# Tuning an antibody against a cyanobacterial HPt domain

The target was an HPt domain-containing protein from Cyanophyceae: MSSNIPINLEYLNQISDGDEEFELELLNLFIEDAKQHLAVAEAAIKTQDFKTLEREAHHIKGSSGNVGAQTMQTVAYALEQQSLKQSLEEVPEKIESLKSYLQEIEVFVANR

The starting binder was an antibody Fv: VH: QVQLVQSGAELKKPGSSVKVSCKASGYNFTLKRLNWVKQAPGQGLEWIGRIFPLLDILHYNQDFKDKATLTVDKSTNTAYMELSSLRSEDTAVYYCARTYQHSLGDWGQGTLVTVSS VL: DIQMTQSPSTLSASVGDRVTITCKASENRSDRLSWYQQKPGKAPKLLIYGASNLHTGVPSRFSGSGSGTDFTLTISSLQPDDFATYYCGQKYGHPITFGQGTKVEVK

Predicted starting complex, target first:
Amino acid sequence: MSSNIPINLEYLNQISDGDEEFELELLNLFIEDAKQHLAVAEAAIKTQDFKTLEREAHHIKGSSGNVGAQTMQTVAYALEQQSLKQSLEEVPEKIESLKSYLQEIEVFVANR
Amino acid sequence: QVQLVQSGAELKKPGSSVKVSCKASGYNFTLKRLNWVKQAPGQGLEWIGRIFPLLDILHYNQDFKDKATLTVDKSTNTAYMELSSLRSEDTAVYYCARTYQHSLGDWGQGTLVTVSS
Amino acid sequence: DIQMTQSPSTLSASVGDRVTITCKASENRSDRLSWYQQKPGKAPKLLIYGASNLHTGVPSRFSGSGSGTDFTLTISSLQPDDFATYYCGQKYGHPITFGQGTKVEVK
């Protein structure tokens, strides 16, 4: 069964020059960072803190791009846009999608 | 064509510091790791450390972690290595080199640092 | 740290000779081994990466072989331009380490 990880592995391989240890280092740094920012974003939903939601979404968008997590980058961009509109429409769904993609990346890293 | 052009030779007194530059061209500076290597006169090669400019990810040889500080200026595509508390044993040619396929593929011309009283 | 031991330290050879330099790693490096050439007053130049892959512009008389702990650089027919010092280097993890060098000099 092939694994469909939400990381552009070709991009990651290009910036690492095929160095698997460095690839895992980049992914582990991203996972730790994204977990922290997602937790802050999730808490901000409860208080309808759109400024915090926007800031956290913007950060996740940037960090996702740096490691080739293009699907997460797209969702984070959409989350950022909803926050700018001060709308919670689909915000919980977007947060759960980001958490699910991050979990897939965590499993991928753990099994390497 | 990849080029790494280093700053000129330095003559320094013991106890001072020096900052060597390495200006990169011909590739995306932020997306490739850049290394620094020491070669003392008549000696082999000794890896100092490397930096990934996009994220400022640093790795040092433990022998140099209290001696060398690596930085980058992404706006000028320039890497820097600062050596502190210079001693005569720091006299060497210092190279910057870009990572390529688990190797050091492109090298600067080298910078001679001489430490004498 | 991974130690890299080269043999021989110095090699005297004539133009046309087949030259073999070996590099032994203290631990398994898979194929994560490079060979470099350095002439006096010049920066090292990458010859071989991934144990056996010839870097762009390197003459075909150079070849590399081996995996794991034992690696070999071969010059099939030594040319005047090949008198230099050769280093192996490994980059499988941190830190990067080099062999002590092999000087190939005129017999």

The site centred on a short target loop, Asp17 to Asp19. The surrounding helices supplied more acidic side chains (Glu20, Glu21, Glu25), hydrophobic ones (Ile15, Phe22, Leu26, Leu29) and polar ones (Gln14, Ser16, Asn66).

Every structure and binding outcome here came from computation, with nothing measured experimentally. Each variant was built on the best design so far, called the reference, and compared with it. Numbering runs sequentially along each chain. Antibody residues are introduced as heavy-chain or light-chain, and all others belong to the target.

## Around Glu25

The first variant changed heavy-chain His59 to Lys and light-chain Tyr92 to Ile. The histidine had hydrogen-bonded to Glu25, while the tyrosine had grazed Glu21. The pair was predicted to be harmful. Both new side chains made only glancing contact, and although heavy-chain Arg50 gained a salt bridge with Glu25, this apparently did not compensate.

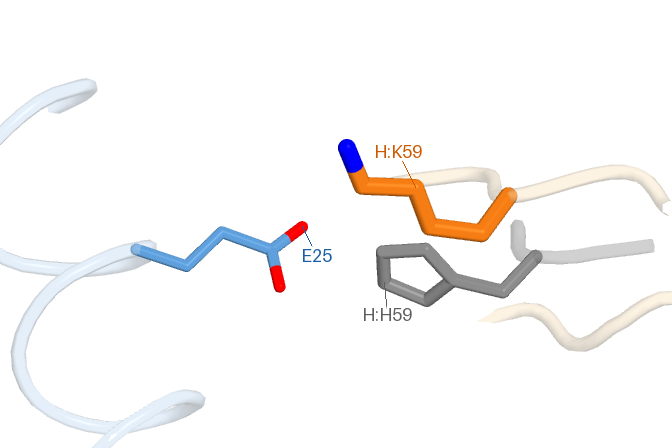
Heavy-chain His59 to Lys beside Glu25, with the old side chain gray, the new one orange and target residues blue. Only one of the repeated predictions is pictured each time, with dashes for its possible hydrogen bonds; the discussion ignores those that don't recur across predictions.

Heavy-chain His59 to Lys returned alongside heavy-chain Ile57 to Met and Gln101 to Asn. The isoleucine had rested on Leu29, and the glutamine had brushed Asp17. This variant came out ahead in the prediction and became the reference.

The methionine spread across Glu25, Leu26 and Leu29, and the shorter asparagine hydrogen-bonded to the Asp17 backbone. Salt bridges formed from heavy-chain Arg50 to Glu25 and from light-chain Arg32 to Glu20 and Glu21. Together these probably outweighed lost hydrogen bonds to Glu25 and Gly18.

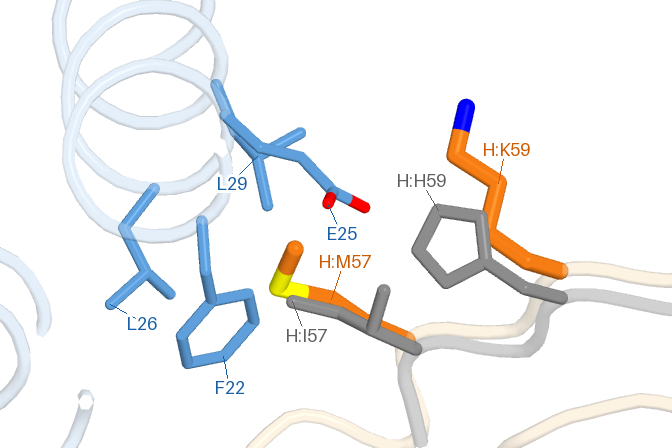
Heavy-chain Ile57 to Met and His59 to Lys, with Phe22, Glu25, Leu26 and Leu29.

Next came heavy-chain Arg50 to Gly and Asn101 to Ser, with light-chain Gly93 to Ser. The originals had respectively paired with Glu25, bonded to Asp17 and skimmed Glu21. The mutations were expected to hurt badly. No replacement made substantial contact. Heavy-chain Lys59 took over the Glu25 salt bridge, but that seemingly could not cover the losses.

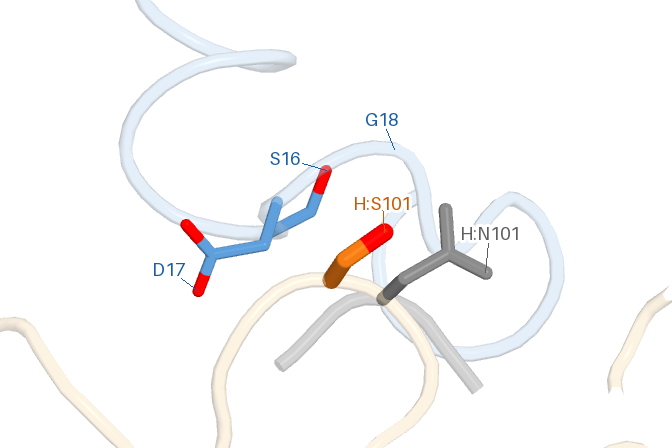
Heavy-chain Asn101 to Ser near Ser16, Asp17 and Gly18.

## The acidic loop and its flanks

Heavy-chain Asn101 to Arg and His102 to Leu replaced the partner of the Asp17 backbone and a ring lying against Asp19. The variant came out behind in the prediction. Leucine kept the packing, but arginine scarcely reached Asp17, and light-chain Arg32 lost both salt bridges. Positive charge apparently needed the right geometry, even beside an acidic loop.

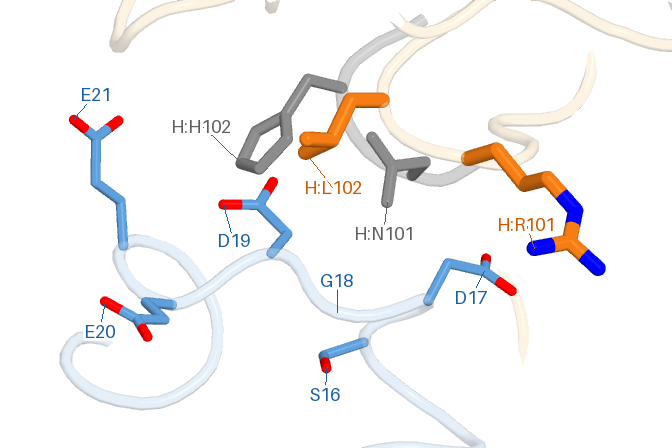
Heavy-chain Asn101 to Arg and His102 to Leu along target residues Ser16 to Glu21.

Another variant combined heavy-chain Arg33 to Leu, Thr99 to Tyr and Tyr100 to Phe. The arginine had salt-bridged Asp19, bonded to the Ser16 backbone and leaned on Phe22. The threonine had grazed Asp17, and the tyrosine had packed against it. The set was predicted to be very harmful. Leucine retained only Phe22, and losing the arginine's polar bonds probably outweighed the new tyrosine's packing against Asp17 and Asp19.

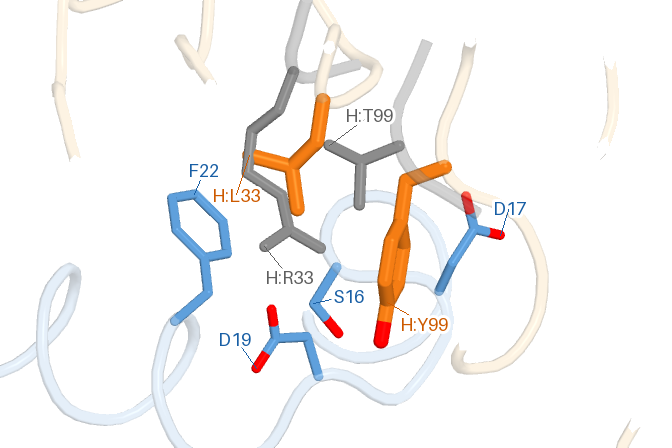
Heavy-chain Arg33 to Leu and Thr99 to Tyr, with Ser16, Asp17, Asp19 and Phe22.

Heavy-chain Leu31 to Ser, Arg50 to Tyr and Leu55 to Asp altered the partners of Ile15, Glu25 and Asn66, respectively. This design came out far behind in the prediction. Tyrosine met Phe22 and hydrogen-bonded to Glu25, but serine and aspartate hardly touched the target. Stripping away both leucines' hydrophobic bulk was one plausible cost.

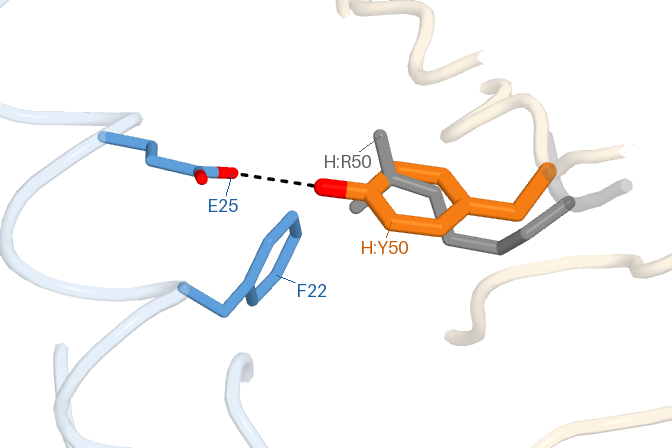
Heavy-chain Arg50 to Tyr beside Phe22 and Glu25.

Heavy-chain His102 to Asp and light-chain Lys91 to Tyr both concerned Asp19, which had packed against the histidine and salt-bridged the lysine. Together they were expected to hurt greatly. The tyrosine found no lasting contact, and the new aspartate sat close to Asp19, likely replacing attraction with repulsion.

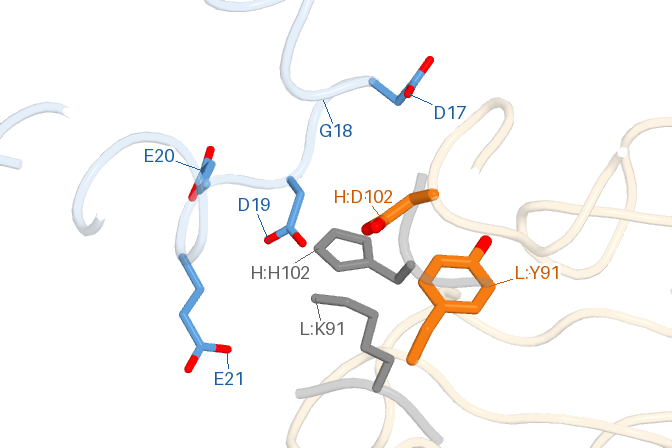
Heavy-chain His102 to Asp and light-chain Lys91 to Tyr along target residues Asp17 to Glu21.

## The hydrophobic patch and the Asp17 edge

Heavy-chain Leu55 to Phe was joined by light-chain Arg32 to Tyr and Tyr92 to Trp. The leucine had touched Asn66, the arginine Glu20 and Glu21, and the tyrosine Glu21. The combination was predicted to be severely harmful. Phenylalanine reached Leu26, Leu29, Asn66 and Val67, but the new light-chain rings made little or no contact. Broader packing apparently could not replace the salt bridges.

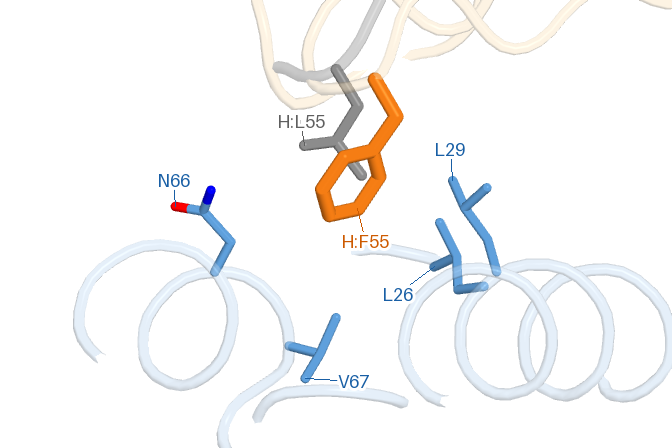
Heavy-chain Leu55 to Phe among Leu26, Leu29, Asn66 and Val67.

Heavy-chain Phe52 to Leu and Asn101 to Asp changed a ring resting on Phe22 and Leu26 and the amide bonded to Asp17. The variant came out well behind in the prediction. Leucine kept Phe22 but traded Leu26 for Ile15. Aspartate, which lacks asparagine's hydrogen-bond donor, lost the backbone bond and may also have been repelled by the loop.

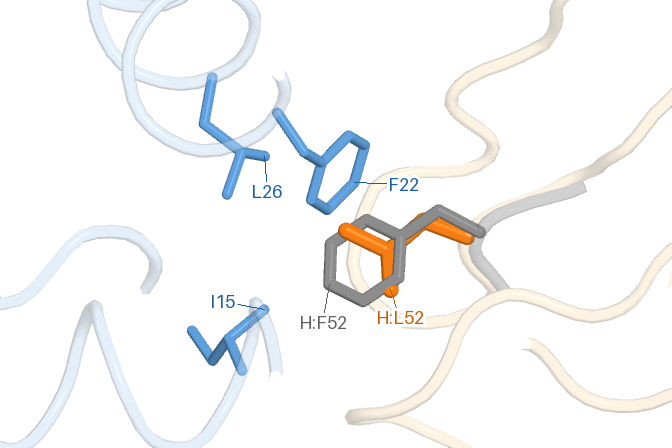
Heavy-chain Phe52 to Leu with Ile15, Phe22 and Leu26.

The next mutations were heavy-chain Lys32 to Gly, Tyr100 to His and His102 to Leu. The lysine had bonded to the Gln14 backbone and salt-bridged Asp17, while the rings had covered Asp17 and Asp19. The trio was expected to hurt considerably. Leucine stayed on Asp19, but glycine lost contact and the new histidine only brushed Asp17, suggesting a looser hold on the loop.

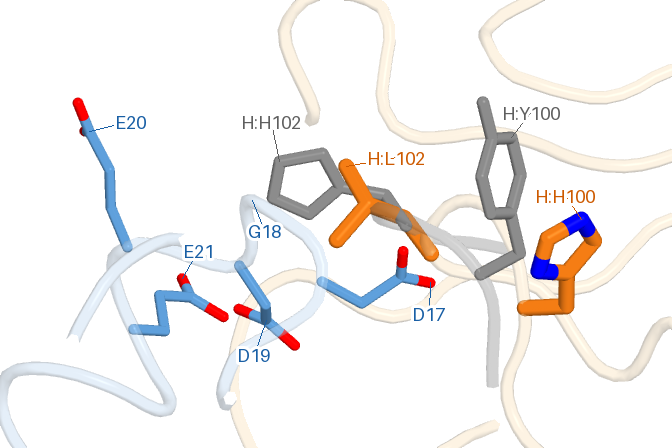
Heavy-chain Tyr100 to His and His102 to Leu along target residues Asp17 to Glu21.

Heavy-chain Leu55 to Ile and Tyr100 to Phe changed residues lying against Asn66 and Asp17. The pair was predicted to be helpful, and both entered the reference. Each kept its partner, while heavy-chain Met57 gained contact with Phe22. A subtly better fit was possible, though the contacts did not show which mutation mattered.

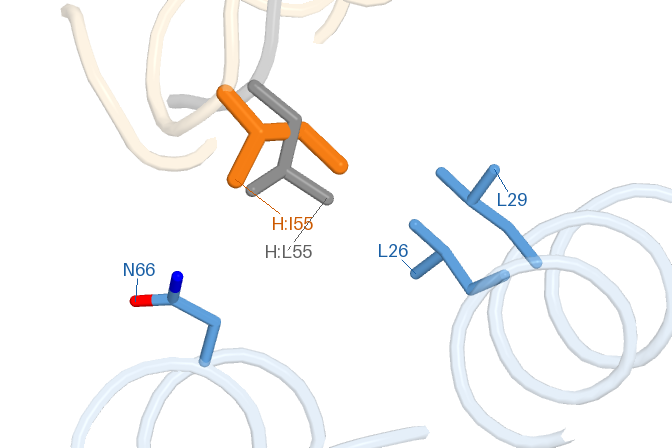
Heavy-chain Leu55 to Ile near Leu26, Leu29 and Asn66.

## Around Ile15 and Asp19

Heavy-chain Leu31 to Glu and His102 to Met followed. The leucine had rested on Ile15, and the histidine, still against Asp19, had by now bonded to Glu21. This variant came out behind in the prediction. Both replacements kept their packing, and glutamate added a hydrogen bond to Gln14. The likely cost was losing the Glu21 bond, the Asp17 backbone bond and both salt bridges of light-chain Arg32.

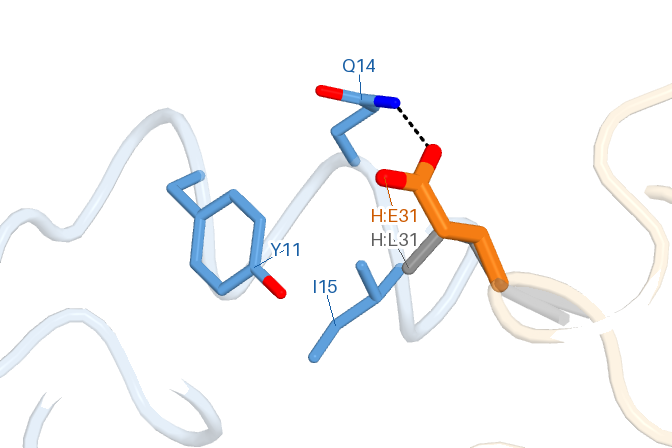
Heavy-chain Leu31 to Glu beside Tyr11, Gln14 and Ile15.

Heavy-chain Arg33 to Asn and Ile55 to Thr came with light-chain Arg32 to Trp. The first arginine had held Ser16, Asp19 and Phe22, the isoleucine Asn66, and the second arginine Glu20 and Glu21. These mutations were expected to hurt sharply. Threonine kept Asn66, but asparagine retained only Phe22 and tryptophan made no stable contact. The missing charge pairs were the probable cause.

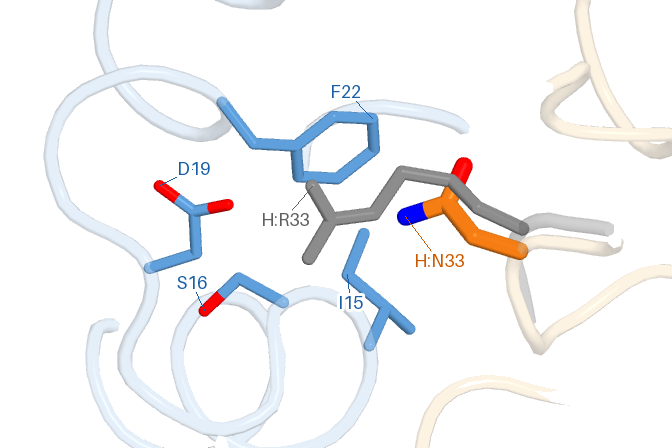
Heavy-chain Arg33 to Asn with Ile15, Ser16, Asp19 and Phe22.

Heavy-chain Arg33 to Asn was also combined with heavy-chain Leu31 to Ile and light-chain Tyr92 to Trp, where the old residues had touched Ile15 and Glu21. The result was predicted to be highly harmful. Isoleucine preserved its contact, tryptophan merely skimmed Glu21, and asparagine again held only Phe22, probably being too short and lacking the charge to anchor the loop.

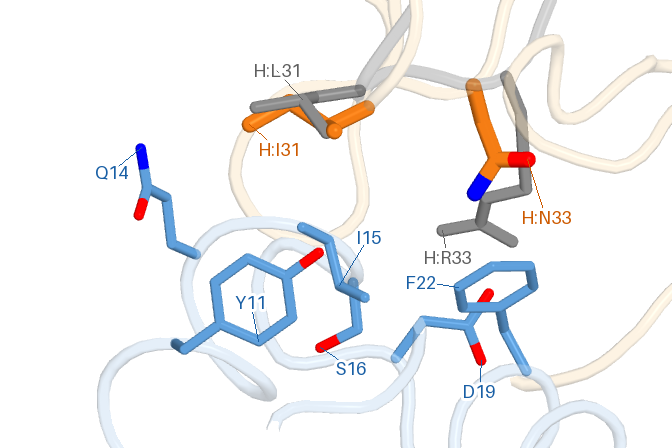
Heavy-chain Arg33 to Asn and Leu31 to Ile, with Ile15, Ser16, Asp19 and Phe22.

## From Asn66 across the helical face

Heavy-chain Leu54 to Met and Ile55 to Val altered two neighbours of Asn66. The pair came out behind in the prediction. Methionine stayed on Asn66, valine shifted to Leu29, and light-chain Arg32 lost Glu20. These modest rearrangements offered no clear explanation.

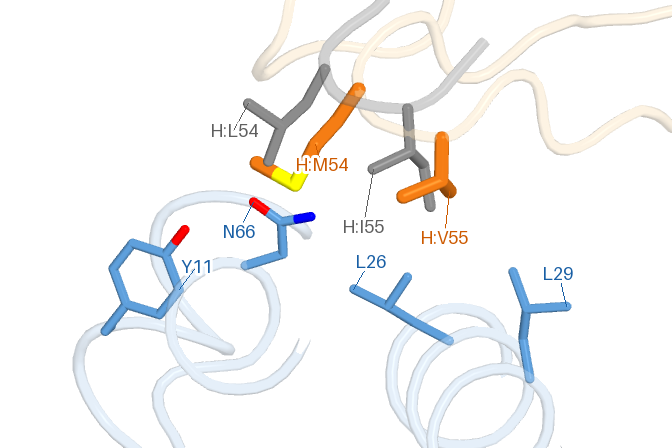
Heavy-chain Leu54 to Met and Ile55 to Val, with Tyr11, Leu26, Leu29 and Asn66.

Heavy-chain Arg33 to Asp was tried with light-chain Lys91 to His and His94 to Arg. The first two positions had salt-bridged Asp19, and the third had grazed Glu25. The variant was expected to hurt severely. The antibody adopted a different pose, pairing its new aspartate with target Arg112 and its new arginine with Glu21. Removing both positive partners of Asp19 had probably undermined the original arrangement.

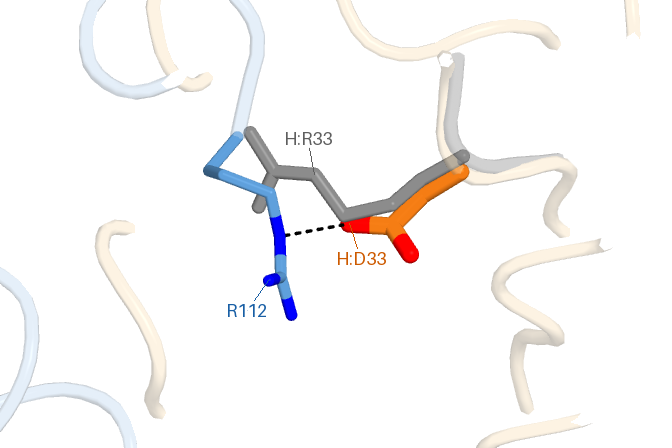
Heavy-chain Arg33 to Asp near target Arg112, with the old binder laid onto the new pose.

Heavy-chain Met57 to His and Thr99 to Ser replaced a side chain spanning Phe22, Glu25 and Leu26 and another brushing Asp17. This variant came out ahead in the prediction and became the reference. Histidine lay against Glu25 and Leu29 and hydrogen-bonded to Glu25, while serine remained peripheral. A polar ring plausibly suited this border between charged and hydrophobic surface, though the serine may have contributed.

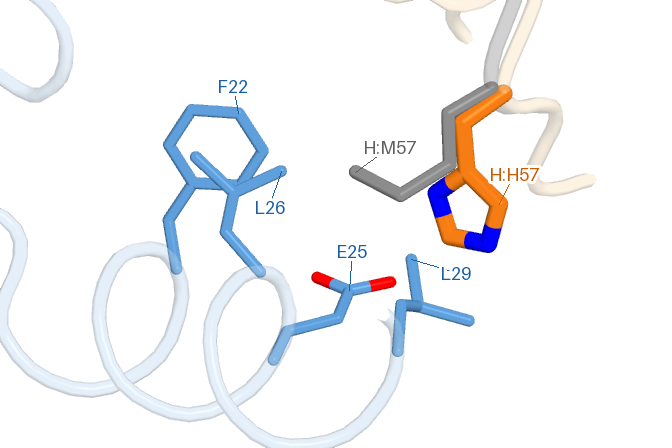
Heavy-chain Met57 to His among Phe22, Glu25, Leu26 and Leu29.

Heavy-chain Arg33 to Asn and His57 to Arg changed the partner of Ser16, Asp19 and Phe22 and the ring on Glu25 and Leu29. The pair was predicted to be very harmful. The pose changed, with asparagine bonding to the Ile15 backbone and the new arginine bridging Asp19 and Glu25. An arginine placed elsewhere apparently could not stand in for the original.

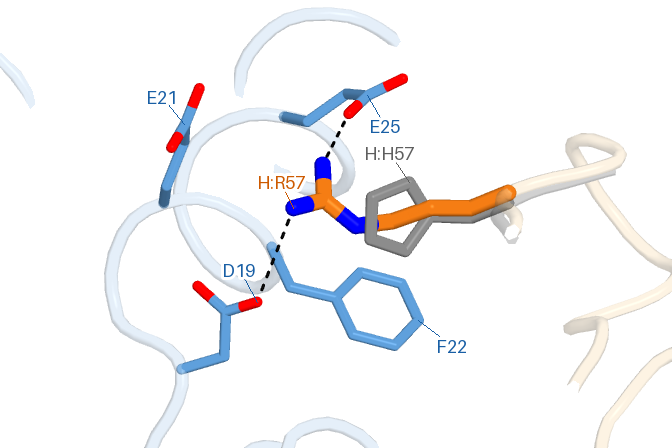
Heavy-chain His57 to Arg with Asp19, Glu21, Phe22 and Glu25, the old binder overlaid on the new pose.

## The whole interface

The best design carried heavy-chain Leu55 to Ile, Ile57 to His, His59 to Lys, Thr99 to Ser, Tyr100 to Phe and Gln101 to Asn. It came out far ahead of the start in the prediction, with a confidently modelled interface.

Its sequence was: VH: QVQLVQSGAELKKPGSSVKVSCKASGYNFTLKRLNWVKQAPGQGLEWIGRIFPLIDHLKYNQDFKDKATLTVDKSTNTAYMELSSLRSEDTAVYYCARSFNHSLGDWGQGTLVTVSS VL: DIQMTQSPSTLSASVGDRVTITCKASENRSDRLSWYQQKPGKAPKLLIYGASNLHTGVPSRFSGSGSGTDFTLTISSLQPDDFATYYCGQKYGHPITFGQGTKVEVK

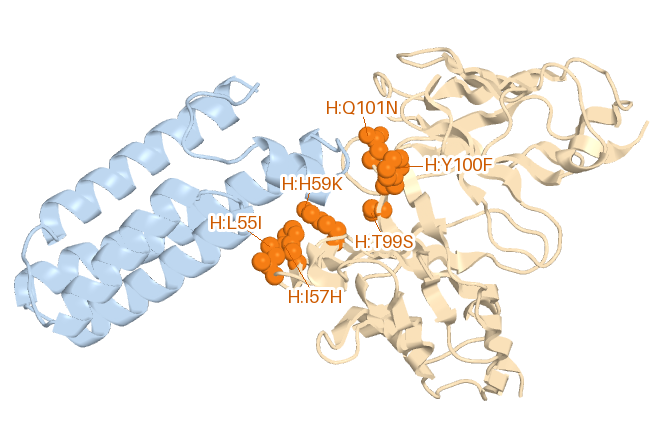
The final complex, with the target pale blue, the binder pale orange and side chains that differ from the start as orange spheres.

The predictions favored well-placed positive charges: heavy-chain Arg33 and light-chain Lys91 at Asp19, heavy-chain Lys32 at Asp17, heavy-chain Arg50 and Lys59 at Glu25, and light-chain Arg32 at Glu20 and Glu21. Every variant lacking heavy-chain Arg33 fell far behind, although each carried other mutations too.

Around those charges, they favored hydrogen-bonding side chains, namely heavy-chain His57 at Glu25, heavy-chain Asn101 at the Asp17 backbone, and heavy-chain His102 at Asp19 and Glu21. Packing came from aliphatic heavy-chain Leu31, Leu54 and Ile55, and from the rings of heavy-chain Phe52 and Phe100 and light-chain Tyr92.

The changes to avoid, by these predictions, were acidic residues facing the acidic loop, aromatic rings in place of salt bridges, and shrinking side chains that were already well engaged.